Designing a nanobody against a RelE/ParE family toxin

The target is a RelE/ParE family toxin from a type II toxin-antitoxin system in an unclassified Novosphingobium. The site spans a helical surface and a neighboring strand, mixing hydrophobic side chains with charged ones. The binder is a 122-residue nanobody. All structures and outcomes here are computed predictions, untested by experiment.

Target sequence: MPSFRITVAARYDLADIDDYSVERFGEEAAEAYARGLTEAFLFLTRYPLSGRLRPELPADTRCKTYRSHLIFYRFTDDTVFIQRILHHSQDAAAHLRP

Starting nanobody: QVQLQESGGGLVQAGGSLRLSCAASGTDFRIFYMGWYRQAPGKERELVAGILRRGITEYADSVKGRFTISRDNAKNTVYLQMNSLKPEDTAVYYCAVLAIRLGKPGDERRYWGQGTQVTVSS

Predicted structure:
Amino acid sequence: MPSFRITVAARYDLADIDDYSVERFGEEAAEAYARGLTEAFLFLTRYPLSGRLRPELPADTRCKTYRSHLIFYRFTDDTVFIQRILHHSQDAAAHLRP
Amino acid sequence: QVQLQESGGGLVQAGGSLRLSCAASGTDFRIFYMGWYRQAPGKERELVAGILRRGITEYADSVKGRFTISRDNAKNTVYLQMNSLKPEDTAVYYCAVLAIRLGKPGDERRYWGQGTQVTVSS
């Protein structure tokens, strides 16, 4: 069964999302948002090709929407690599370029 | 700086259990990610399990269902409960922490523990 991994960059994205969510909406909302992101990651382990392929991004990057954020990931060797989690207003190419 | 104190390693027979602990201490940091990596002789260090502040967890496929990671945020301590241990789990286990400096977004720091030996005999 596929699993997921979270890159260092994505861990930082999650920290920023959590800080913003707590400041804006409080601890309970931040907890609920994080739980939803976890469910989205698990969904991708079951359906790793469900995200839209983004050919302009490196390494067969796919994108899946969760609320106001886009989950950028790759699927290889039976593992979903969560690469970035960016607000939908951000420039994905600038943040995913090597 | 963040300081890490690991404990709980040792020698155990196959099928047995061990519980590893790692306590993180420091000032001016948020301890966001805590996890365990392991390194067997002649192999690269590999992820075993990790946990974020809000409880999102990740596991290596080889330990899924046997190992459980948890954390106590009040103590800044991460635990790895290792059940159904196999000789293949023999390695030095390292605590790993990702800490973000308060007031400096993007200033992330990785910290590693000294390592604790886990030996699983047949």
């Amino acid at each position: 069964m596929p699993s997921f991994r979270i890159t260092v960059a994505a861990r930082y994205d999650l920290a920023d999302i959590d800080d913003y969510s707590v400041e804006r909406f409080g601890e309970e909302a931040a907890e609920a948002y994080a739980r939803g992101l976890t469910e989205a990651f698990l969904f991708l382990t079951r359906y790793p090709l469900s995200g839209r392929l983004r050919p302009e991004l490196p390494a067969d990057t796919r994108c899946k929407t969760y609320r106001s954020h886009l989950i950028f990931y790759r699927f290889t060797d039976d593992t979903v690599f969560i690469q970035r989690i960016l607000h939908h207003s951000q420039d994905a190419a600038a943040h995913l370029r090597p | 700086q963040v300081q890490l104190q690991e404990s709980g390693g040792g020698l155990v027979q196959a099928g047995g259990s061990l519980r590893l602990s790692c306590a993180a201490s420091g000032t001016d940091f948020r301890i966001f990610y805590m996890g365990w990596y392991r390194q067997a002789p002649g192999k690269e260090r590999e992820l075993v399990a990790g946990i974020l502040r809000r409880g999102i967890t990740e596991y290596a496929d080889s330990v899924k269902g046997r190992f459980t990671i948890s954390r106590d945020n009040a103590k800044n301590t991460v635990y790895l409960q290792m059940n159904s241990l196999k000789p293949e789990d023999t390695a030095v286990y390292y605590c790993a922490v990702l800490a973000i400096r308060l007031g400096k977004p993007g200033d992330e720091r990785r910290y590693w523990g000294q390592g604790t030996q886990v030996t699983v005999s047949s």

Residues are numbered sequentially along each chain, not by an antibody scheme. At the start, the nanobody's CDR2 loop reaches from the target's strand to its helices, while CDR1 and CDR3 meet the helix bearing target R11 and A15. Each candidate is made from the running best and compared with it.

The first candidate is I56K+R110S. In CDR2, I56 rests against target F4 and T38, while R110 in CDR3 sits near the like charge of target R11. Should the binder carry both mutations, its affinity is predicted to fall sharply. No reliable bound structure emerges. Putting a charge against target F4 may cost more than easing the repulsion saves, though the two effects cannot be separated.

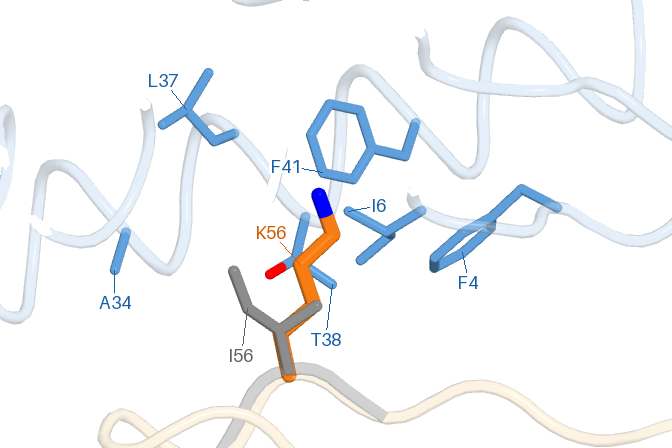
I56K overlaid on the earlier pose near target F4, T38 and F41, with the old side chain gray, the new one orange and target residues blue. Dashes in these pictures mark polar contacts in a single prediction; the discussion ignores those that don't recur across predictions.

Next is E108A in CDR3, where the glutamate only grazes target Y12. As a result of this mutation, predicted affinity increases. The alanine settles against Y12, and removing a negative charge probably helps near target D16. E108A joins the running best.

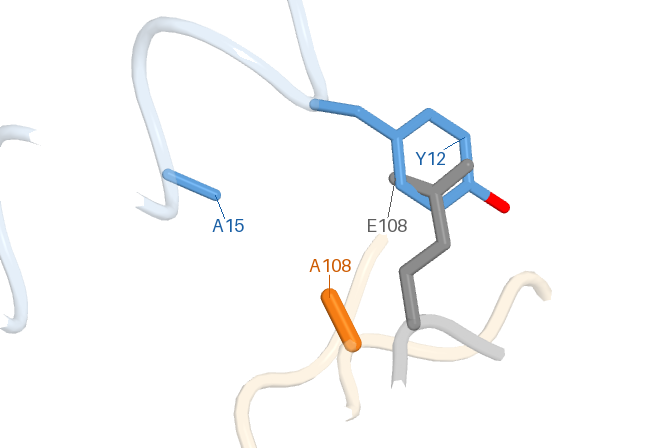
E108A beside target Y12 and A15.

G106N+A108E restores that glutamate in place of the alanine on target Y12, and replaces a CDR3 glycine that brushes target D16 and D19. The predicted binding outcome, compared with the running best, is a loss. E108 still meets Y12 but brings its charge close to D16, and binder Y59 loses its backbone hydrogen bond to target R5. Repulsion fits the previous result, although the asparagine may contribute.

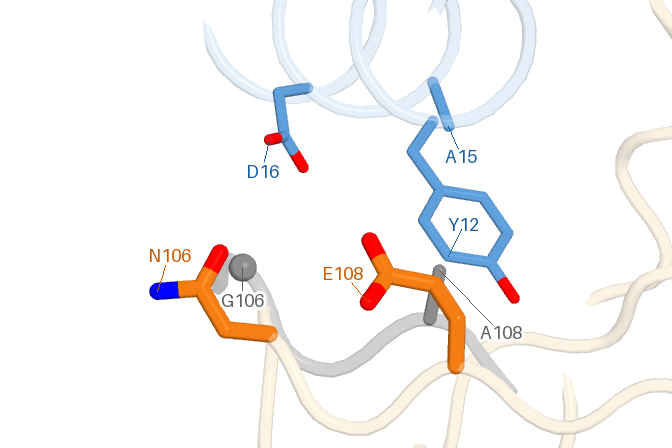
G106N+A108E with target Y12, A15 and D16.

D28I changes a CDR1 aspartate that has no lasting contact with the target. Should the binder carry it, affinity is expected to fall. The isoleucine finds no partner either, so the contacts do not explain the result.

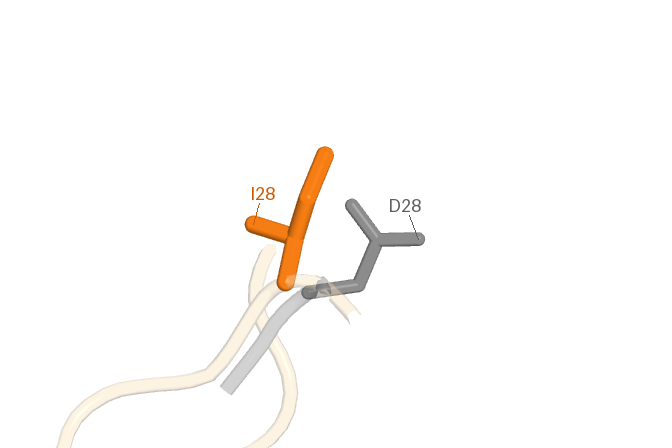
D28I, with no target residue close enough to draw.

L102K alters a CDR3 leucine that also lacks a steady partner. As a result, computed affinity decreases. The lysine stays unengaged, while binder R54 leaves target A30 and the bond from binder Y59 to target R5 disappears. The effect may be indirect, through the shape of the loop.

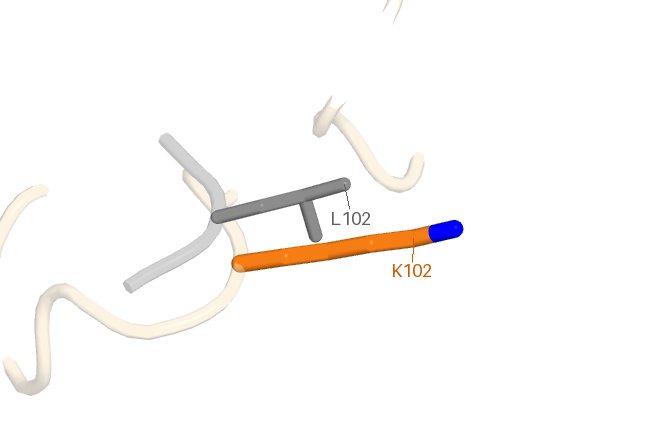
L102K, with no target residue within drawing range.

L52E+R54K changes CDR2. L52 lies against target L14, and R54 forms salt bridges with target D18, E27 and E31 while touching A30 and A34. Against the running best, the predicted outcome is a large loss, and the binder cannot be placed with confidence. A glutamate seems poorly suited to a hydrophobic contact near so many acids, but the lysine could share the blame.

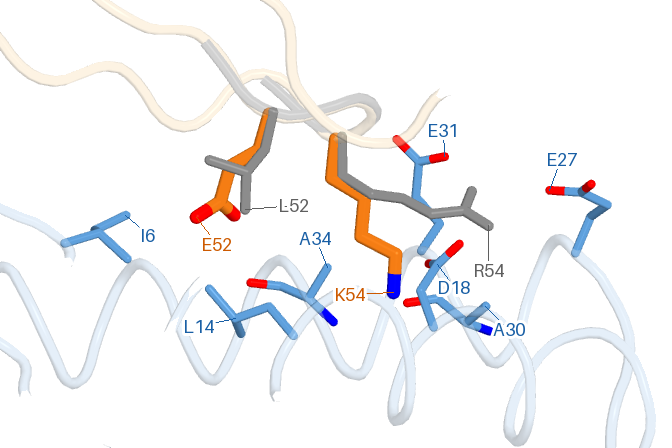
L52E+R54K overlaid on the earlier pose near target L14, D18, E27 and E31.

L98G removes a CDR3 side chain that leans on target R11 and Y12. Should the binder carry this glycine, its modelled affinity will fall. Position 98 loses its hold, and binder F32 moves from target L14 and D18 toward R11 and Y12. That rearrangement apparently cannot replace the leucine's packing, and glycine may also loosen the loop.

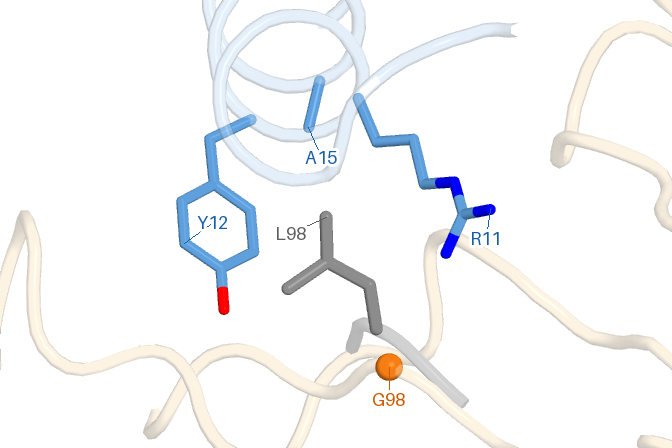
L98G beside target R11, Y12 and A15.

R54K+I100S replaces the arginine that bridges to target D18, E27 and E31, along with a CDR3 isoleucine resting on target A15 and D19. As a result of the pair, predicted affinity decreases. K54 keeps only the E31 bridge and touches target T38, while S100 hydrogen bonds to D19. Binder R30 gains a bridge to target E27, but the new contacts seem not to repay the lost ones.

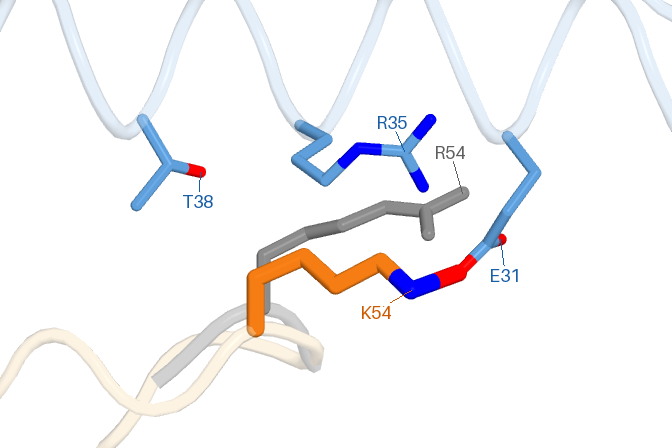
R54K with target E31, R35 and T38.

L98I+I100T changes the leucine on target R11 and Y12 and the isoleucine on target A15 and D19. The computed binding outcome, relative to the running best, is a loss. Both new residues keep those partners, and T100 adds a hydrogen bond to D19. However, binder Y33 loses its hydrogen bond to target R11, suggesting that even similar side chains can disturb a useful neighbor.

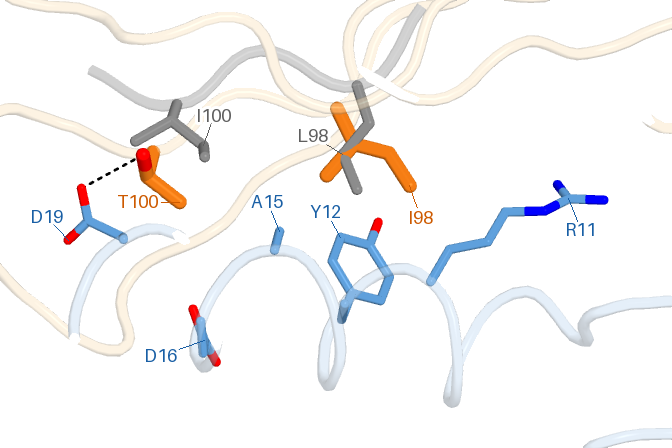
L98I+I100T with target R11, Y12, A15 and D19.

A108I enlarges the alanine that sits against target Y12. Should the binder carry it, affinity is predicted to hold about steady. The isoleucine also reaches target A15 and D16, while the bond from binder Y59 to target R5 is lost. Extra hydrophobic bulk appears to bring no net benefit here, and the running best keeps alanine.

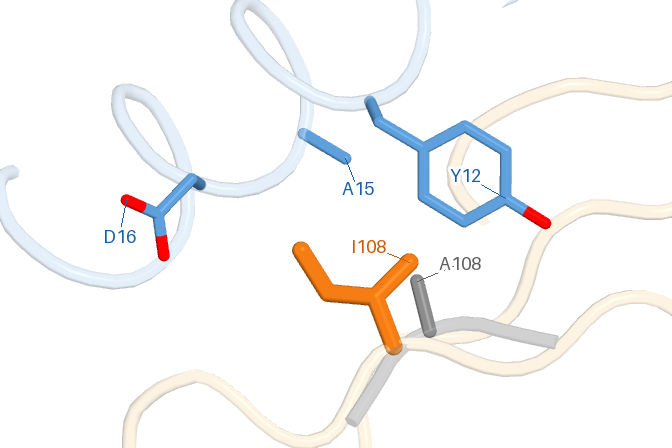
A108I beside target Y12, A15 and D16.

F32H+L98F replaces a CDR1 phenylalanine lying across target L14, A15 and D18, plus the leucine on target R11 and Y12. As a result, modelled affinity decreases. H32 lets go of L14, and F98 trades R11 for A15. The bond from binder Y33 to R11 goes too, as does the bridge from binder R54 to target E31. Either the more polar ring at 32 or the new shape at 98 could be responsible.

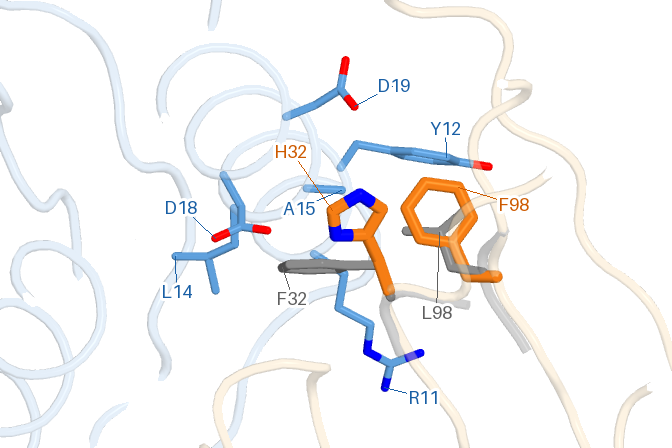
F32H+L98F with target R11, Y12, L14, A15 and D18.

Y33K changes the CDR1 tyrosine that both lies against target R11 and hydrogen bonds to it. With the running best as the comparison, the predicted outcome is a large loss. No dependable pose is found. The likely reason is that lysine removes an aromatic partner for R11 and puts a repelling positive charge in its place.

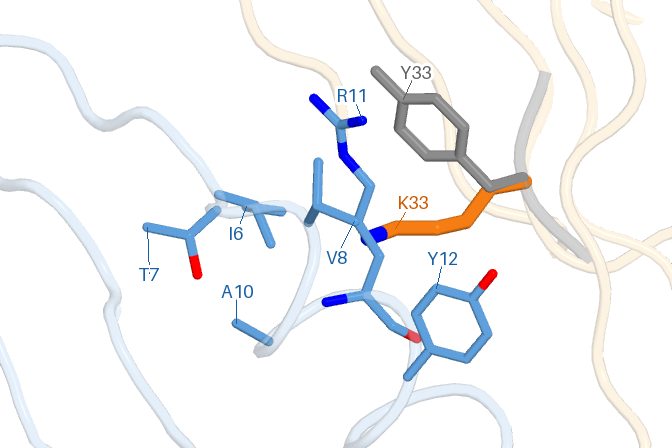
Y33K overlaid on the earlier pose near target I6, V8 and R11.

L98W+A108R enlarges two CDR3 residues, the leucine on target R11 and Y12 and the alanine on Y12. Should the binder carry both, its affinity is expected to rise. W98 and R108 each press against Y12, and R108 forms a salt bridge with target D16. Binder F32 shifts from target L14 and D18 to R11 and Y12. A broad ring and a complementary charge are both plausible contributors, but neither is tested alone. Both enter the running best.

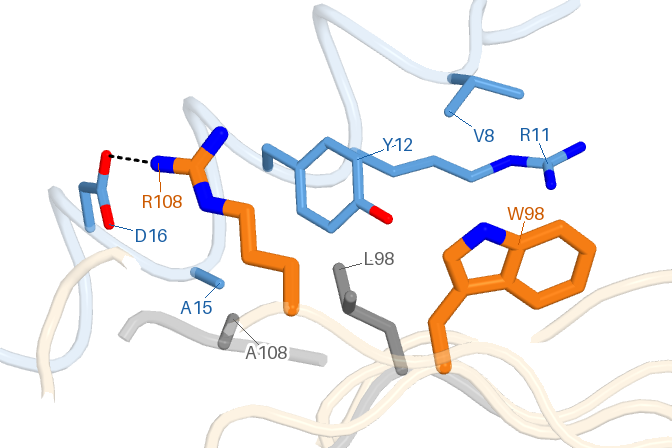
L98W+A108R with target R11, Y12 and D16.

F32I replaces the phenylalanine that now touches target R11, Y12 and A15. As a result, predicted affinity increases. Isoleucine keeps the same partners, while Y12 gains a hydrogen bond from the backbone of binder A99 and packing from binder I100. A smaller side chain that remains hydrophobic may let CDR3 close in. F32I is carried forward.

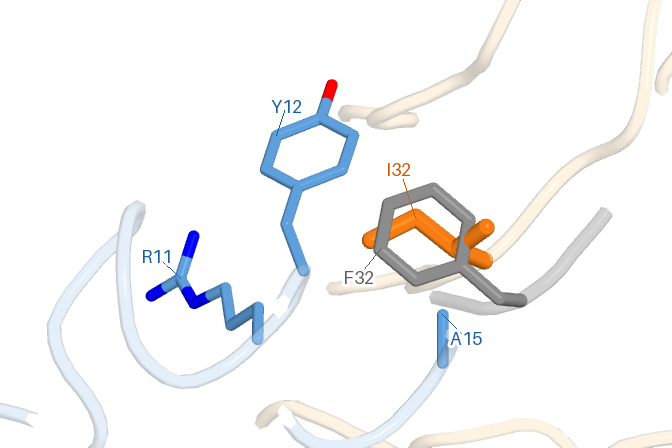
F32I beside target R11, Y12 and A15.

R30S removes a CDR1 arginine that forms a salt bridge with target D19. The predicted binding outcome against the running best is a wash. Serine makes no lasting contact, but binder R53 takes over the bridge to D19 and also engages target A15, which probably compensates. The running best retains R30.

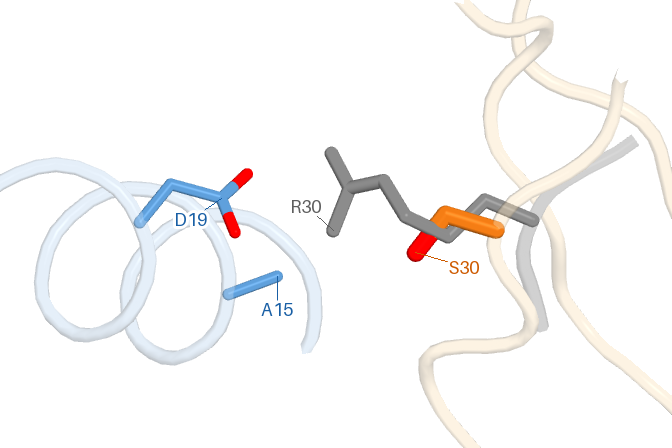
R30S with target A15 and D19.

R54H replaces the CDR2 arginine that bridges to target D18, E27 and E31 and touches A34. Should the binder carry this histidine, its computed affinity will rise. The pose shifts, with H54 hydrogen bonding to E31 and nestling against target A34, R35 and T38. Binder R30 leaves D19 and now bridges to D18, E27 and E31. The gain may come from histidine fitting the helix while another arginine serves the acidic patch. R54H joins the running best.

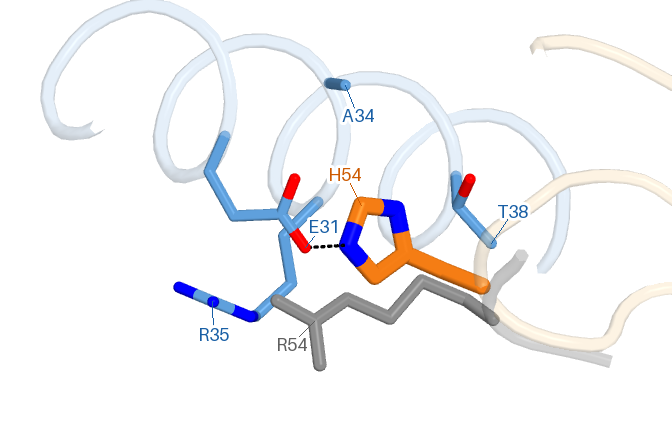
R54H with target E31, A34, R35 and T38.

R30S is tried again in this background, where the arginine pairs with target D18, E27 and E31 and lies against V22. As a result of the mutation, predicted affinity decreases steeply. Serine finds no steady partner, the pose moves, and contacts are lost between binder I32 and target L14 and between binder L52 and target F4. An arginine that was dispensable earlier now seems to anchor the interface, presumably because R54 is no longer there to cover those acids.

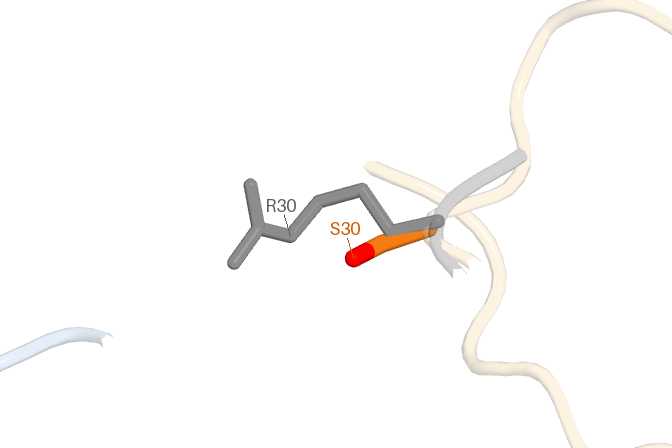
R30S, with no target residue near enough to draw.

W98Q swaps the CDR3 tryptophan on target R11 and Y12 for glutamine. The modelled binding outcome, set against the running best, is a large loss. Glutamine touches both residues and target V8, and hydrogen bonds to R11 and the V8 backbone. Yet the pose shifts, and binder R30 slips from target D18 back to D19. The tryptophan's bulk may support the overall arrangement in a way that added hydrogen bonds cannot.

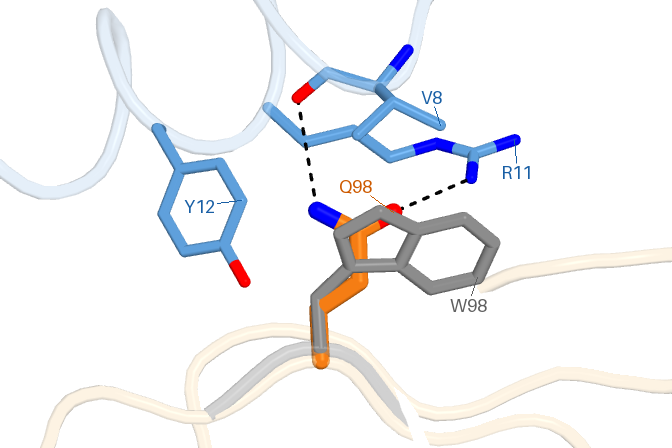
W98Q beside target V8, R11 and Y12.

The best design overall is the one reached with R54H, which differs from the start by F32I+R54H+L98W+E108R. It is predicted to bind far better than the starting nanobody, and its interface is modelled with confidence.

Final nanobody: QVQLQESGGGLVQAGGSLRLSCAASGTDFRIIYMGWYRQAPGKERELVAGILRHGITEYADSVKGRFTISRDNAKNTVYLQMNSLKPEDTAVYYCAVWAIRLGKPGDRRRYWGQGTQVTVSS

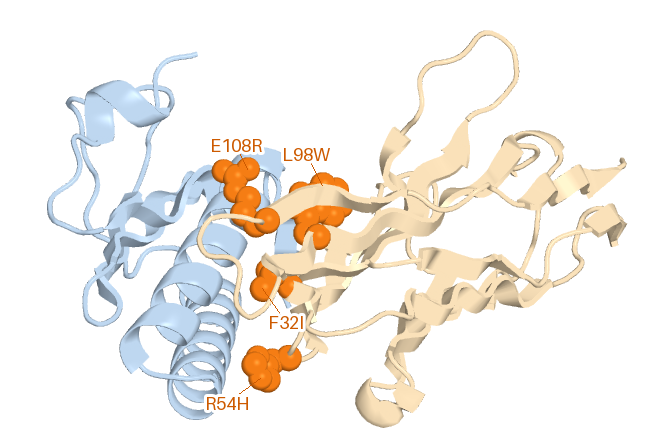
The whole final complex, with the target pale blue, the binder pale orange and the side chains that differ from the start as orange spheres.

The predictions favor a binder that meets this target's acids with well-placed positive charge. In the final pose, that means binder R30 against target D18, E27 and E31, supported by R53 at target E31, and binder R108 against target D16. With R30 in place, histidine is preferred to arginine at binder position 54, where it fits against target A34, R35 and T38.

Around target R11 and Y12, the predictions favor aromatic side chains: tyrosine at binder position 33 and tryptophan at 98, with binder E58 pairing with target R5 and R11. Between the charged regions they favor hydrophobic ones. Binder I32 and I100 cover the helix around target A15, while binder L52 and I56 cover target F4 and F41, although the mutations at 52, 56 and 100 are seen only in pairs.

The computed results argue against lysine at binder position 33, glutamate at 108, and glycine or glutamine at 98, and more tentatively against charges at 52 or 56 and small polar residues at 100. They also warn against removing R30 once position 54 is histidine, and against trading well-fitted hydrophobic packing for extra hydrogen bonds.